# A small binder at the strands and helix of exosporium protein C

A phenylalanine near the end of a helix marks the site we looked at on exosporium protein C from Heyndrickxia. Leucines run along the same helix, and beside it lies the edge of a sheet.

The target, possibly one domain of the protein: MRSNTIPHSPRKLILATIDITIPTTHAYENHVKLTAKVGVQGVSGTSKILFKIYRDGVEIYTTEKIVEPDPASDKNYIAKIQCIDRNVRDGSHTYKVTAENITSDSEASVVGPITFNGLAREGDRSRNKDRRRDHDREIVKELDSELDRLVRFLDKL

Our starting binder, 64 residues long: DREALRARLRYAEGRQARLQLEDEENGWRYYIYVDFSGMSEEDVEEVRSGFERLVELVEKRRRR

In silico complex, binder last:
């Protein structure tokens, strides 16, 4: 099956879902940085596309993108959606990114790729910077470097 | 557990991948979803290779 037509509001297309677990020991000052990239293609008319992010069914972020047909382009439009969700309590959470077309006389489709990532970080509640700097943190740095390289690659798609 | 660093990589339906990477000592968790639709084979391999290398690094550290 080829592309997914973006439905007209109030219907919405779920583009991706990630499930995040915040353990009880990380119950304070948790935040999640969310980034999605979505390949879309205008089919006809000028489409205003609402992209939304939900946590556990509650909208936490929305943005609009304009999408038009571009038959001369080899590349589809890549929508980037980014937000920080703060004060996330412990437990399991489901994040979803969705799309809906708010322009009735238009058509646009999701053609991919789709990336959706969440970085959950505990706030700076009990850092011991001296111990971290004296410890063998170089092993962790190699992992961080490879992760950063991959995330940057996904961001340039 | 000896190490607080964990990784889990799952593929689905031939076109989706999910990486879950957790570092309890440093207090962060990373969740990555990719739907490969519309990606070149070269880009798909770059993502898959990157995911698998991350898992390998985590597993090597857990076994020390």
């Amino acid at each position: 099956m080829r592309s997914n037509t973006i439905p007209h509001s109030p219907r919405k297309l779920i583009l991706a879902t990630i499930d995040i677990t915040i353990p009880t020991t990380h119950a304070y000052e948790n935040h999640v940085k969310l980034t999605a990239k979505v390949g879309v293609q205008g089919v006809s008319g000028t489409s205003k596309i609402l992209f939304k992010i939900y946590r556990d069914g509650v909208e936490i972020y929305t943005t609009e993108k304009i999408v038009e047909p571009d038959p001369a382009s080899d590349k589809n439009y890549i929508a980037k959606i980014q937000c920080i969700d703060r004060n996330v309590r412990d437990g399991s959470h489901t994040y979803k990114v969705t799309a809906e077309n708010i322009t009735s006389d238009s058509e646009a489709s999701v053609v991919g790729p789709i990336t959706f990532n969440g970085l959950a970080r505990e706030g700076d509640r009990s850092r011991n910077k001296d111990r971290r700097r004296d410890h063998d943190r170089e092993i962790v740095k190699e992992l961080d470097s490879e992760l950063d390289r991959l995330v940057r690659f996904l961001d340039k798609l | 557990d000896r190490e607080a660093l964990r990784a889990r990589l799952r593929y689905a339906e031939g076109r989706q991948a999910r990486l879950q990477l957790e570092d309890e000592e440093n207090g962060w968790r990373y969740y990555i979803y990719v739907d490969f639709s519309g990606m070149s084979e070269e880009d798909v391999e770059e993502v898959r290779s990157g995911f698998e290398r991350l898992v390998e690094l985590v597993e090597k550290r857990r076994r020390r």

The binder's third strand paired with the target strand running from Ile114 to Glu122, while its helix lay against target Leu143, Leu147, Leu150 and that phenylalanine, Phe153. All structures and binding outcomes here were computed, with no measured affinities behind them. Each round mutated the baseline, meaning the best binder so far.

## The loops flanking the paired strand

Round one, methionine 39 to tyrosine, was flagged for a large loss of predicted affinity. This loop methionine had touched target Pro113 and Leu157, whereas tyrosine touched Pro113 and Leu154. A rigid ring may have fitted less well than a flexible chain.

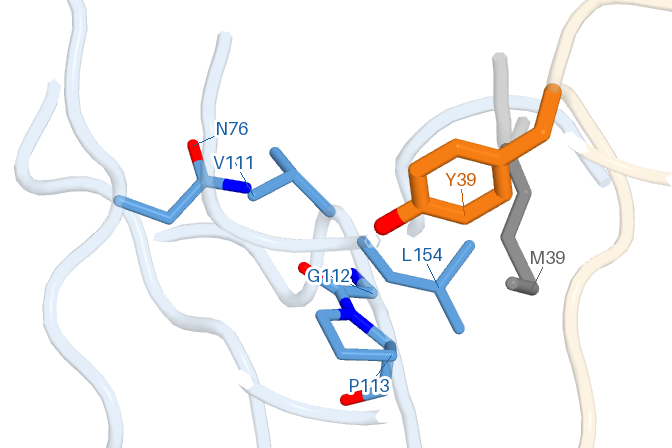
Methionine 39 to tyrosine near target Pro113 and Leu154, with the old binder overlaid on the new pose, the old side chain gray, the new one orange and target residues blue. Throughout, dashed lines are the polar contacts of just the one model drawn; the text goes by what most predictions agree on, which may be fewer bonds.

In round two, grafting on methionine 39 to phenylalanine and leucine 54 to alanine greatly loosened the modelled grip. Phenylalanine kept methionine's partners and added target Thr115. On the binder's helix, alanine gave up leucine's snug fit against target Leu143, Glu146 and Leu147. Either mutation could have been responsible.

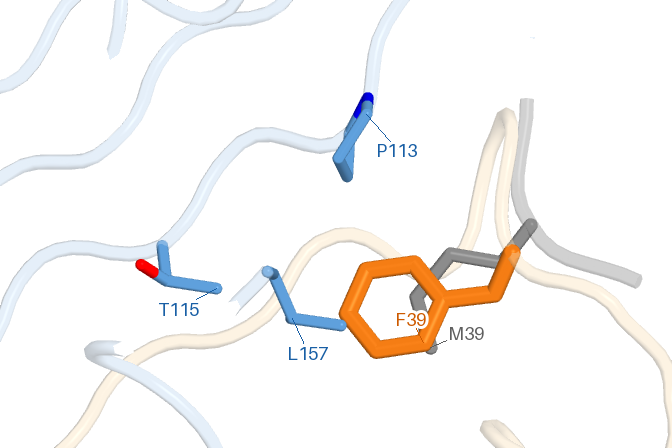
Methionine 39 to phenylalanine, with target Pro113, Thr115 and Leu157.

Round three, asparagine 26 to arginine, seemed to help predicted binding. The loop asparagine had only grazed target Arg132 and Val140. The longer, positive arginine formed a salt bridge with target Asp144, which probably outweighed some hydrophobic contacts lost elsewhere. This became the baseline.

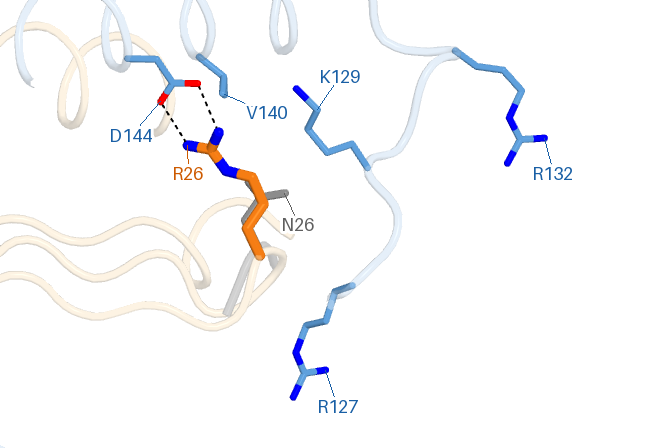
Asparagine 26 to arginine, with target Arg132, Val140 and Asp144.

Round four revisited methionine 39 to tyrosine, and there was reason to expect weaker binding. This time tyrosine kept both target Pro113 and Leu157, so losing Leu157 could not be a general explanation. Binder Glu25 came near the like-charged target Asp130, but the cause remained unclear.

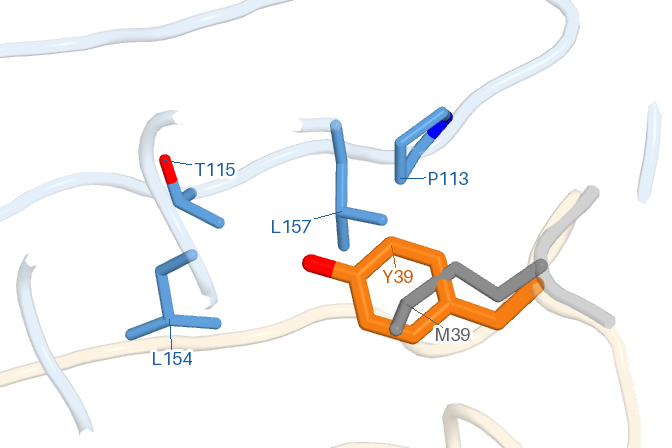
Methionine 39 to tyrosine, with target Pro113, Thr115, Leu154 and Leu157.

## Along the target's helix

Round five, aspartate 43 to arginine, was flagged as probably neutral for predicted affinity. Aspartate, on the binder's helix, had rested against target Phe153 and Leu157. Arginine kept Phe153 and hydrogen-bonded to the Leu157 backbone. Charge apparently mattered little here, and the baseline stood.

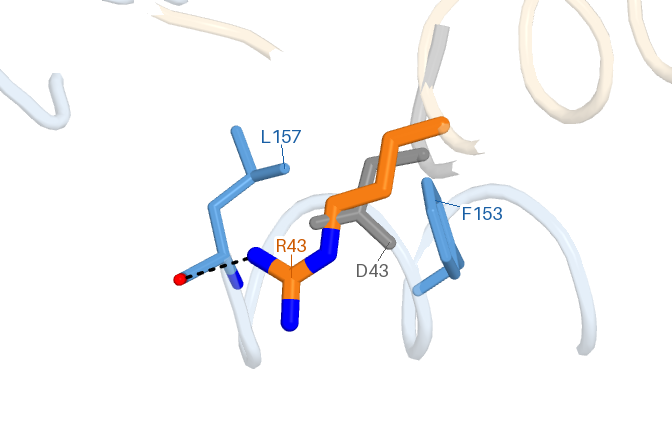
Aspartate 43 to arginine, with target Phe153 and Leu157.

In round six, leucine 5 to phenylalanine loosened the modelled grip. From the binder's first strand, both side chains touched target Leu143, and binder Val58 regained contact with it too. The contacts did not explain the setback.

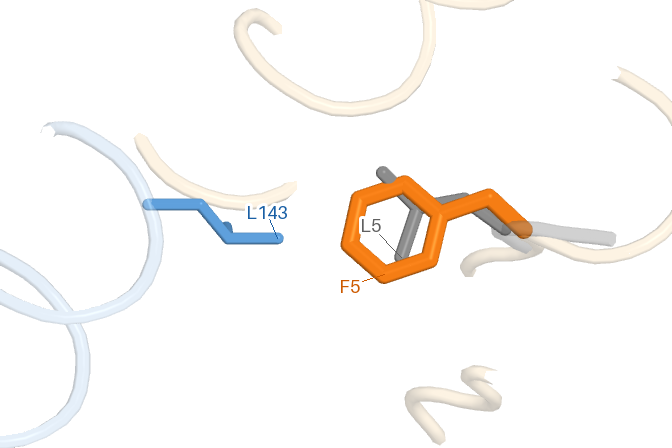
Leucine 5 to phenylalanine, with target Leu143.

Round seven, aspartate 43 to glycine, seemed to do nothing to predicted binding. Glycine lost target Leu157 and hardly reached Phe153. With both charge reversal and side-chain removal tolerated, this position probably contributed little.

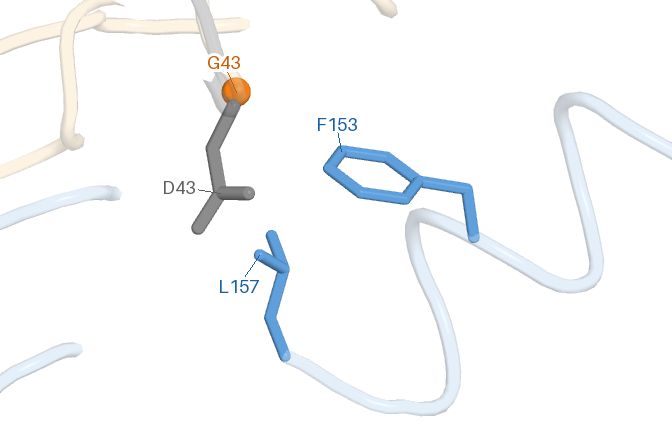
Aspartate 43 to glycine, with target Phe153 and Leu157.

## The paired strand and its surroundings

Round eight combined tyrosine 33 to glutamate with leucine 57 to tryptophan, and much weaker binding was expected. Glutamate kept the strand's backbone bond to target Phe116 but lost the ring's packing against Ala16 and Phe116. On the helix, tryptophan kept target Glu142 and Leu143 but lost Glu146. Binder Arg26 also lost its salt bridge. A charge in place of a well-seated ring was a plausible culprit, though not an isolated one.

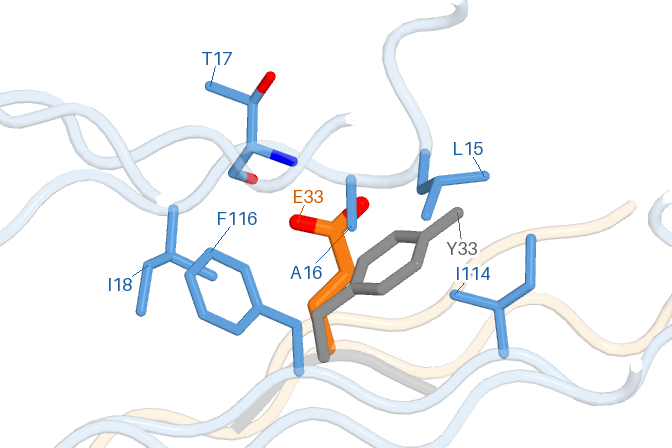
Tyrosine 33 to glutamate, with target Ala16, Ile114 and Phe116.

Round nine, tryptophan 28 to isoleucine with arginine 29 to valine, was flagged for a predicted affinity loss. Tryptophan had spanned target Leu119 on the strand and Leu147 on the helix, while isoleucine touched only Arg121. Valine kept target Pro23 and the backbone pairing with Ala120, but dropped a hydrogen bond to Thr21, as did binder Tyr31. The shorter side chains perhaps lacked the necessary reach.

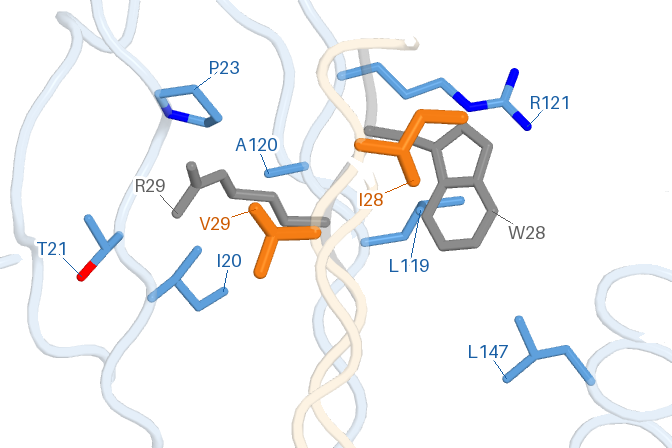
Tryptophan 28 to isoleucine and arginine 29 to valine, with target Thr21, Leu119, Arg121 and Leu147.

In round ten, tyrosine 30 to methionine with leucine 57 to valine left the modelled grip about the same. Methionine kept target Asn117 and Leu119 but gave up Gly118, Leu147 and Val151. Valine kept target Glu142 and Leu143 while losing Glu146. Neither original side chain appeared essential, but we kept the baseline.

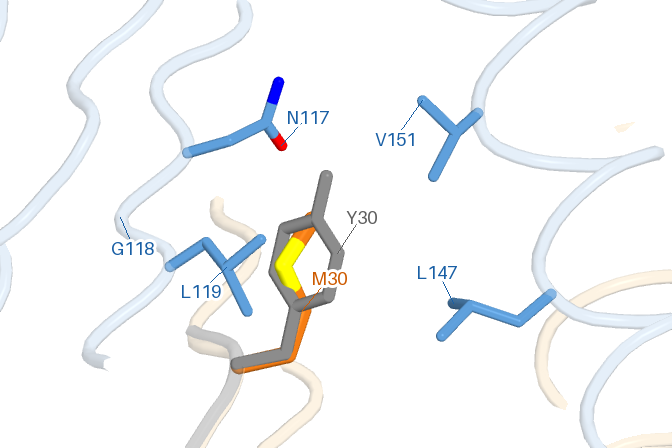
Tyrosine 30 to methionine, with target Asn117, Leu119, Leu147 and Val151.

## The rim and the strand edge

Round eleven, serine 37 to leucine with arginine 64 to tryptophan, seemed to make no difference to predicted binding. Both loop positions had only brushed the target. Leucine now lay against target Val111 and Gly112, and tryptophan against His135. These contacts may have been too peripheral to matter.

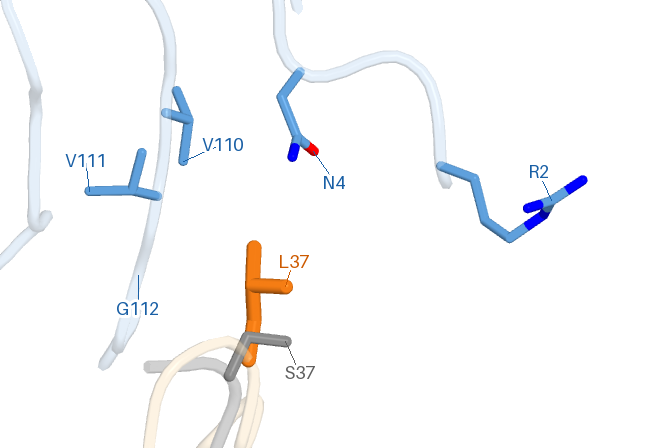
Serine 37 to leucine, with target Val111 and Gly112.

For round twelve, glycine 27 to proline with valine 47 to leucine, there was reason to expect far weaker binding. The backbone bond from binder Gly27 to target Glu122 vanished, as did the Arg26 salt bridge. On the helix, leucine added target Leu150 and Leu154 to Phe153. Proline restricts the backbone and has no amide hydrogen to donate, making it the likelier cause, although crowding by leucine remained possible.

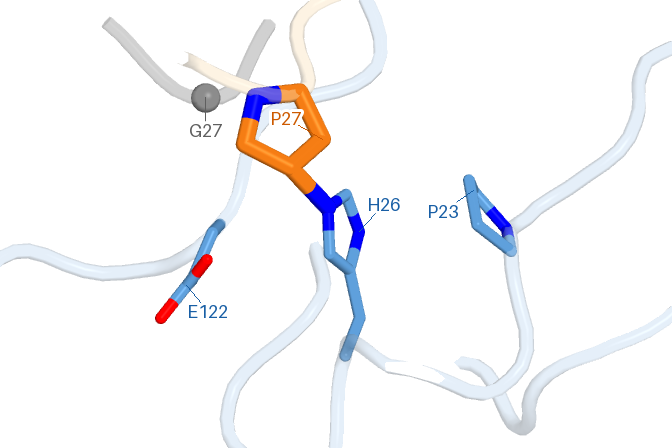
Glycine 27 to proline, with target Pro23, His26 and Glu122.

Round thirteen, glutamate 24 to glutamine, was flagged as making little predicted difference. The loop glutamate had scarcely met target Pro23, and glutamine found no lasting partner, so the charge was probably dispensable.

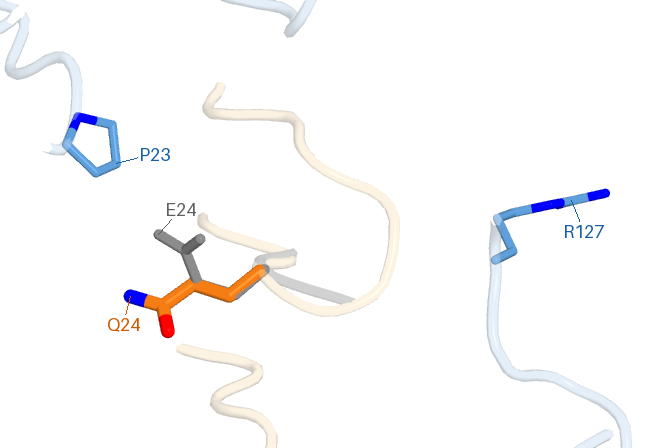
Glutamate 24 to glutamine, with target Pro23 and Arg127.

## Across the strand and helix faces

In round fourteen, grafting on tyrosine 30 to glutamine and arginine 61 to phenylalanine improved the modelled grip. Glutamine's amide hydrogen-bonded to target Asn117, where tyrosine had only packed, and it still touched Leu119 and Leu147. On the helix, position 61 traded target Ile139 for Arg132, Asp136 and Val140. Either the polar match or the new ring packing could have helped, and both entered the baseline.

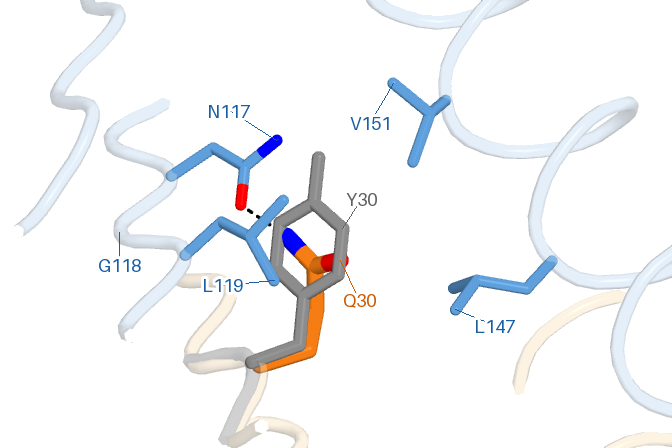
Tyrosine 30 to glutamine, with target Asn117, Leu119 and Leu147.

Round fifteen, tyrosine 31 to valine with serine 37 to leucine, seemed to leave predicted binding unchanged. Valine preserved the backbone bond to target Gly118 and contact with Ile20, swapped Asp19 for Ile18, and lost the hydrogen bond to Thr21. Leucine again met target Val111 and Gly112. Valine suits strands, which may explain the tolerance.

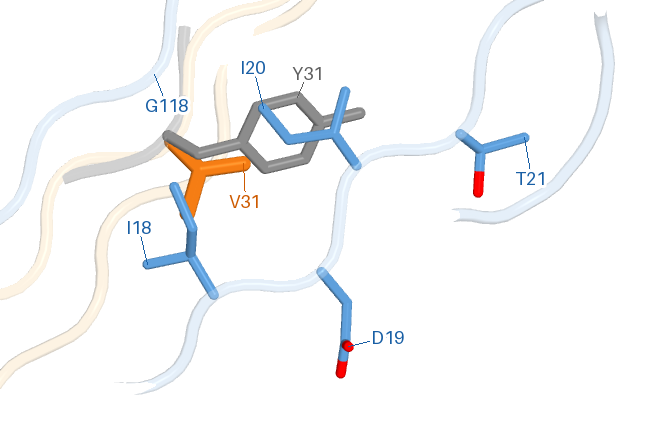
Tyrosine 31 to valine, with target Ile18, Ile20, Thr21 and Gly118.

Round sixteen paired serine 37 to leucine with glutamate 46 to phenylalanine, and binding was expected to be neither stronger nor weaker. Leucine touched target Arg2, Val111 and Gly112. On the helix, phenylalanine replaced a salt bridge to target Arg149 with packing and kept Phe153, perhaps an even trade. The baseline stayed.

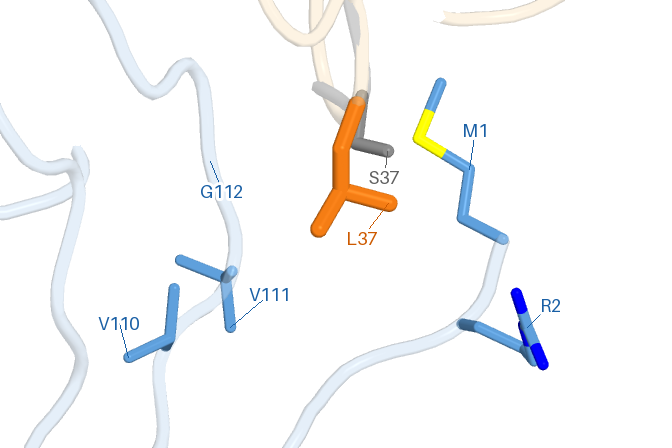
Serine 37 to leucine, with target Arg2, Val111 and Gly112.

## The whole interface

The best design came from round fourteen, carrying Arg26, Gln30 and Phe61. It was predicted to bind better than the start, with a confidently modelled interface.

Its sequence: DREALRARLRYAEGRQARLQLEDEERGWRQYIYVDFSGMSEEDVEEVRSGFERLVELVEKFRRR

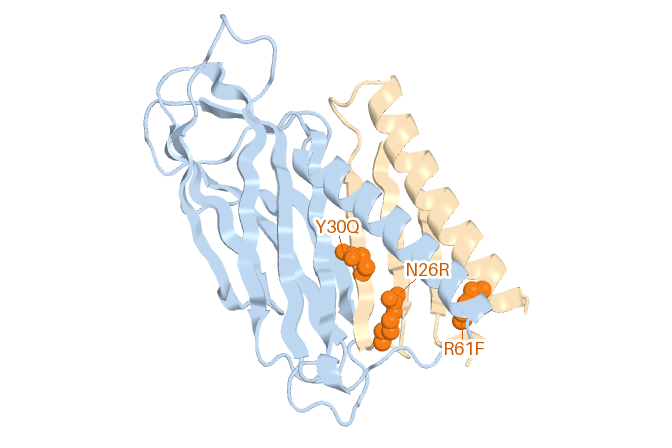
The final complex, with the target pale blue, the binder pale orange and the side chains that differ from the start as orange spheres.

The predictions favored unbroken backbone pairing along target Ile114 to Glu122, with glycine at binder position 27 and aromatic rings at 28 and 33. Against the target's helix, they favored retaining Leu5, Val47 and Leu54. Apart from Leu5, these preferences rested on paired mutations.

The clearest predicted gain came from a long, positive side chain at binder position 26, reaching target Asp144. Glutamine at 30, facing target Asn117, and phenylalanine at 61, beside target Val140, were favored as a pair. Binder positions 24, 31, 37, 43, 46 and 64 tolerated the changes tried.

The predictions argued against rings in place of binder Met39 or Leu5 and, less certainly, against proline at 27, glutamate at 33, or shrinking Trp28 or Leu54.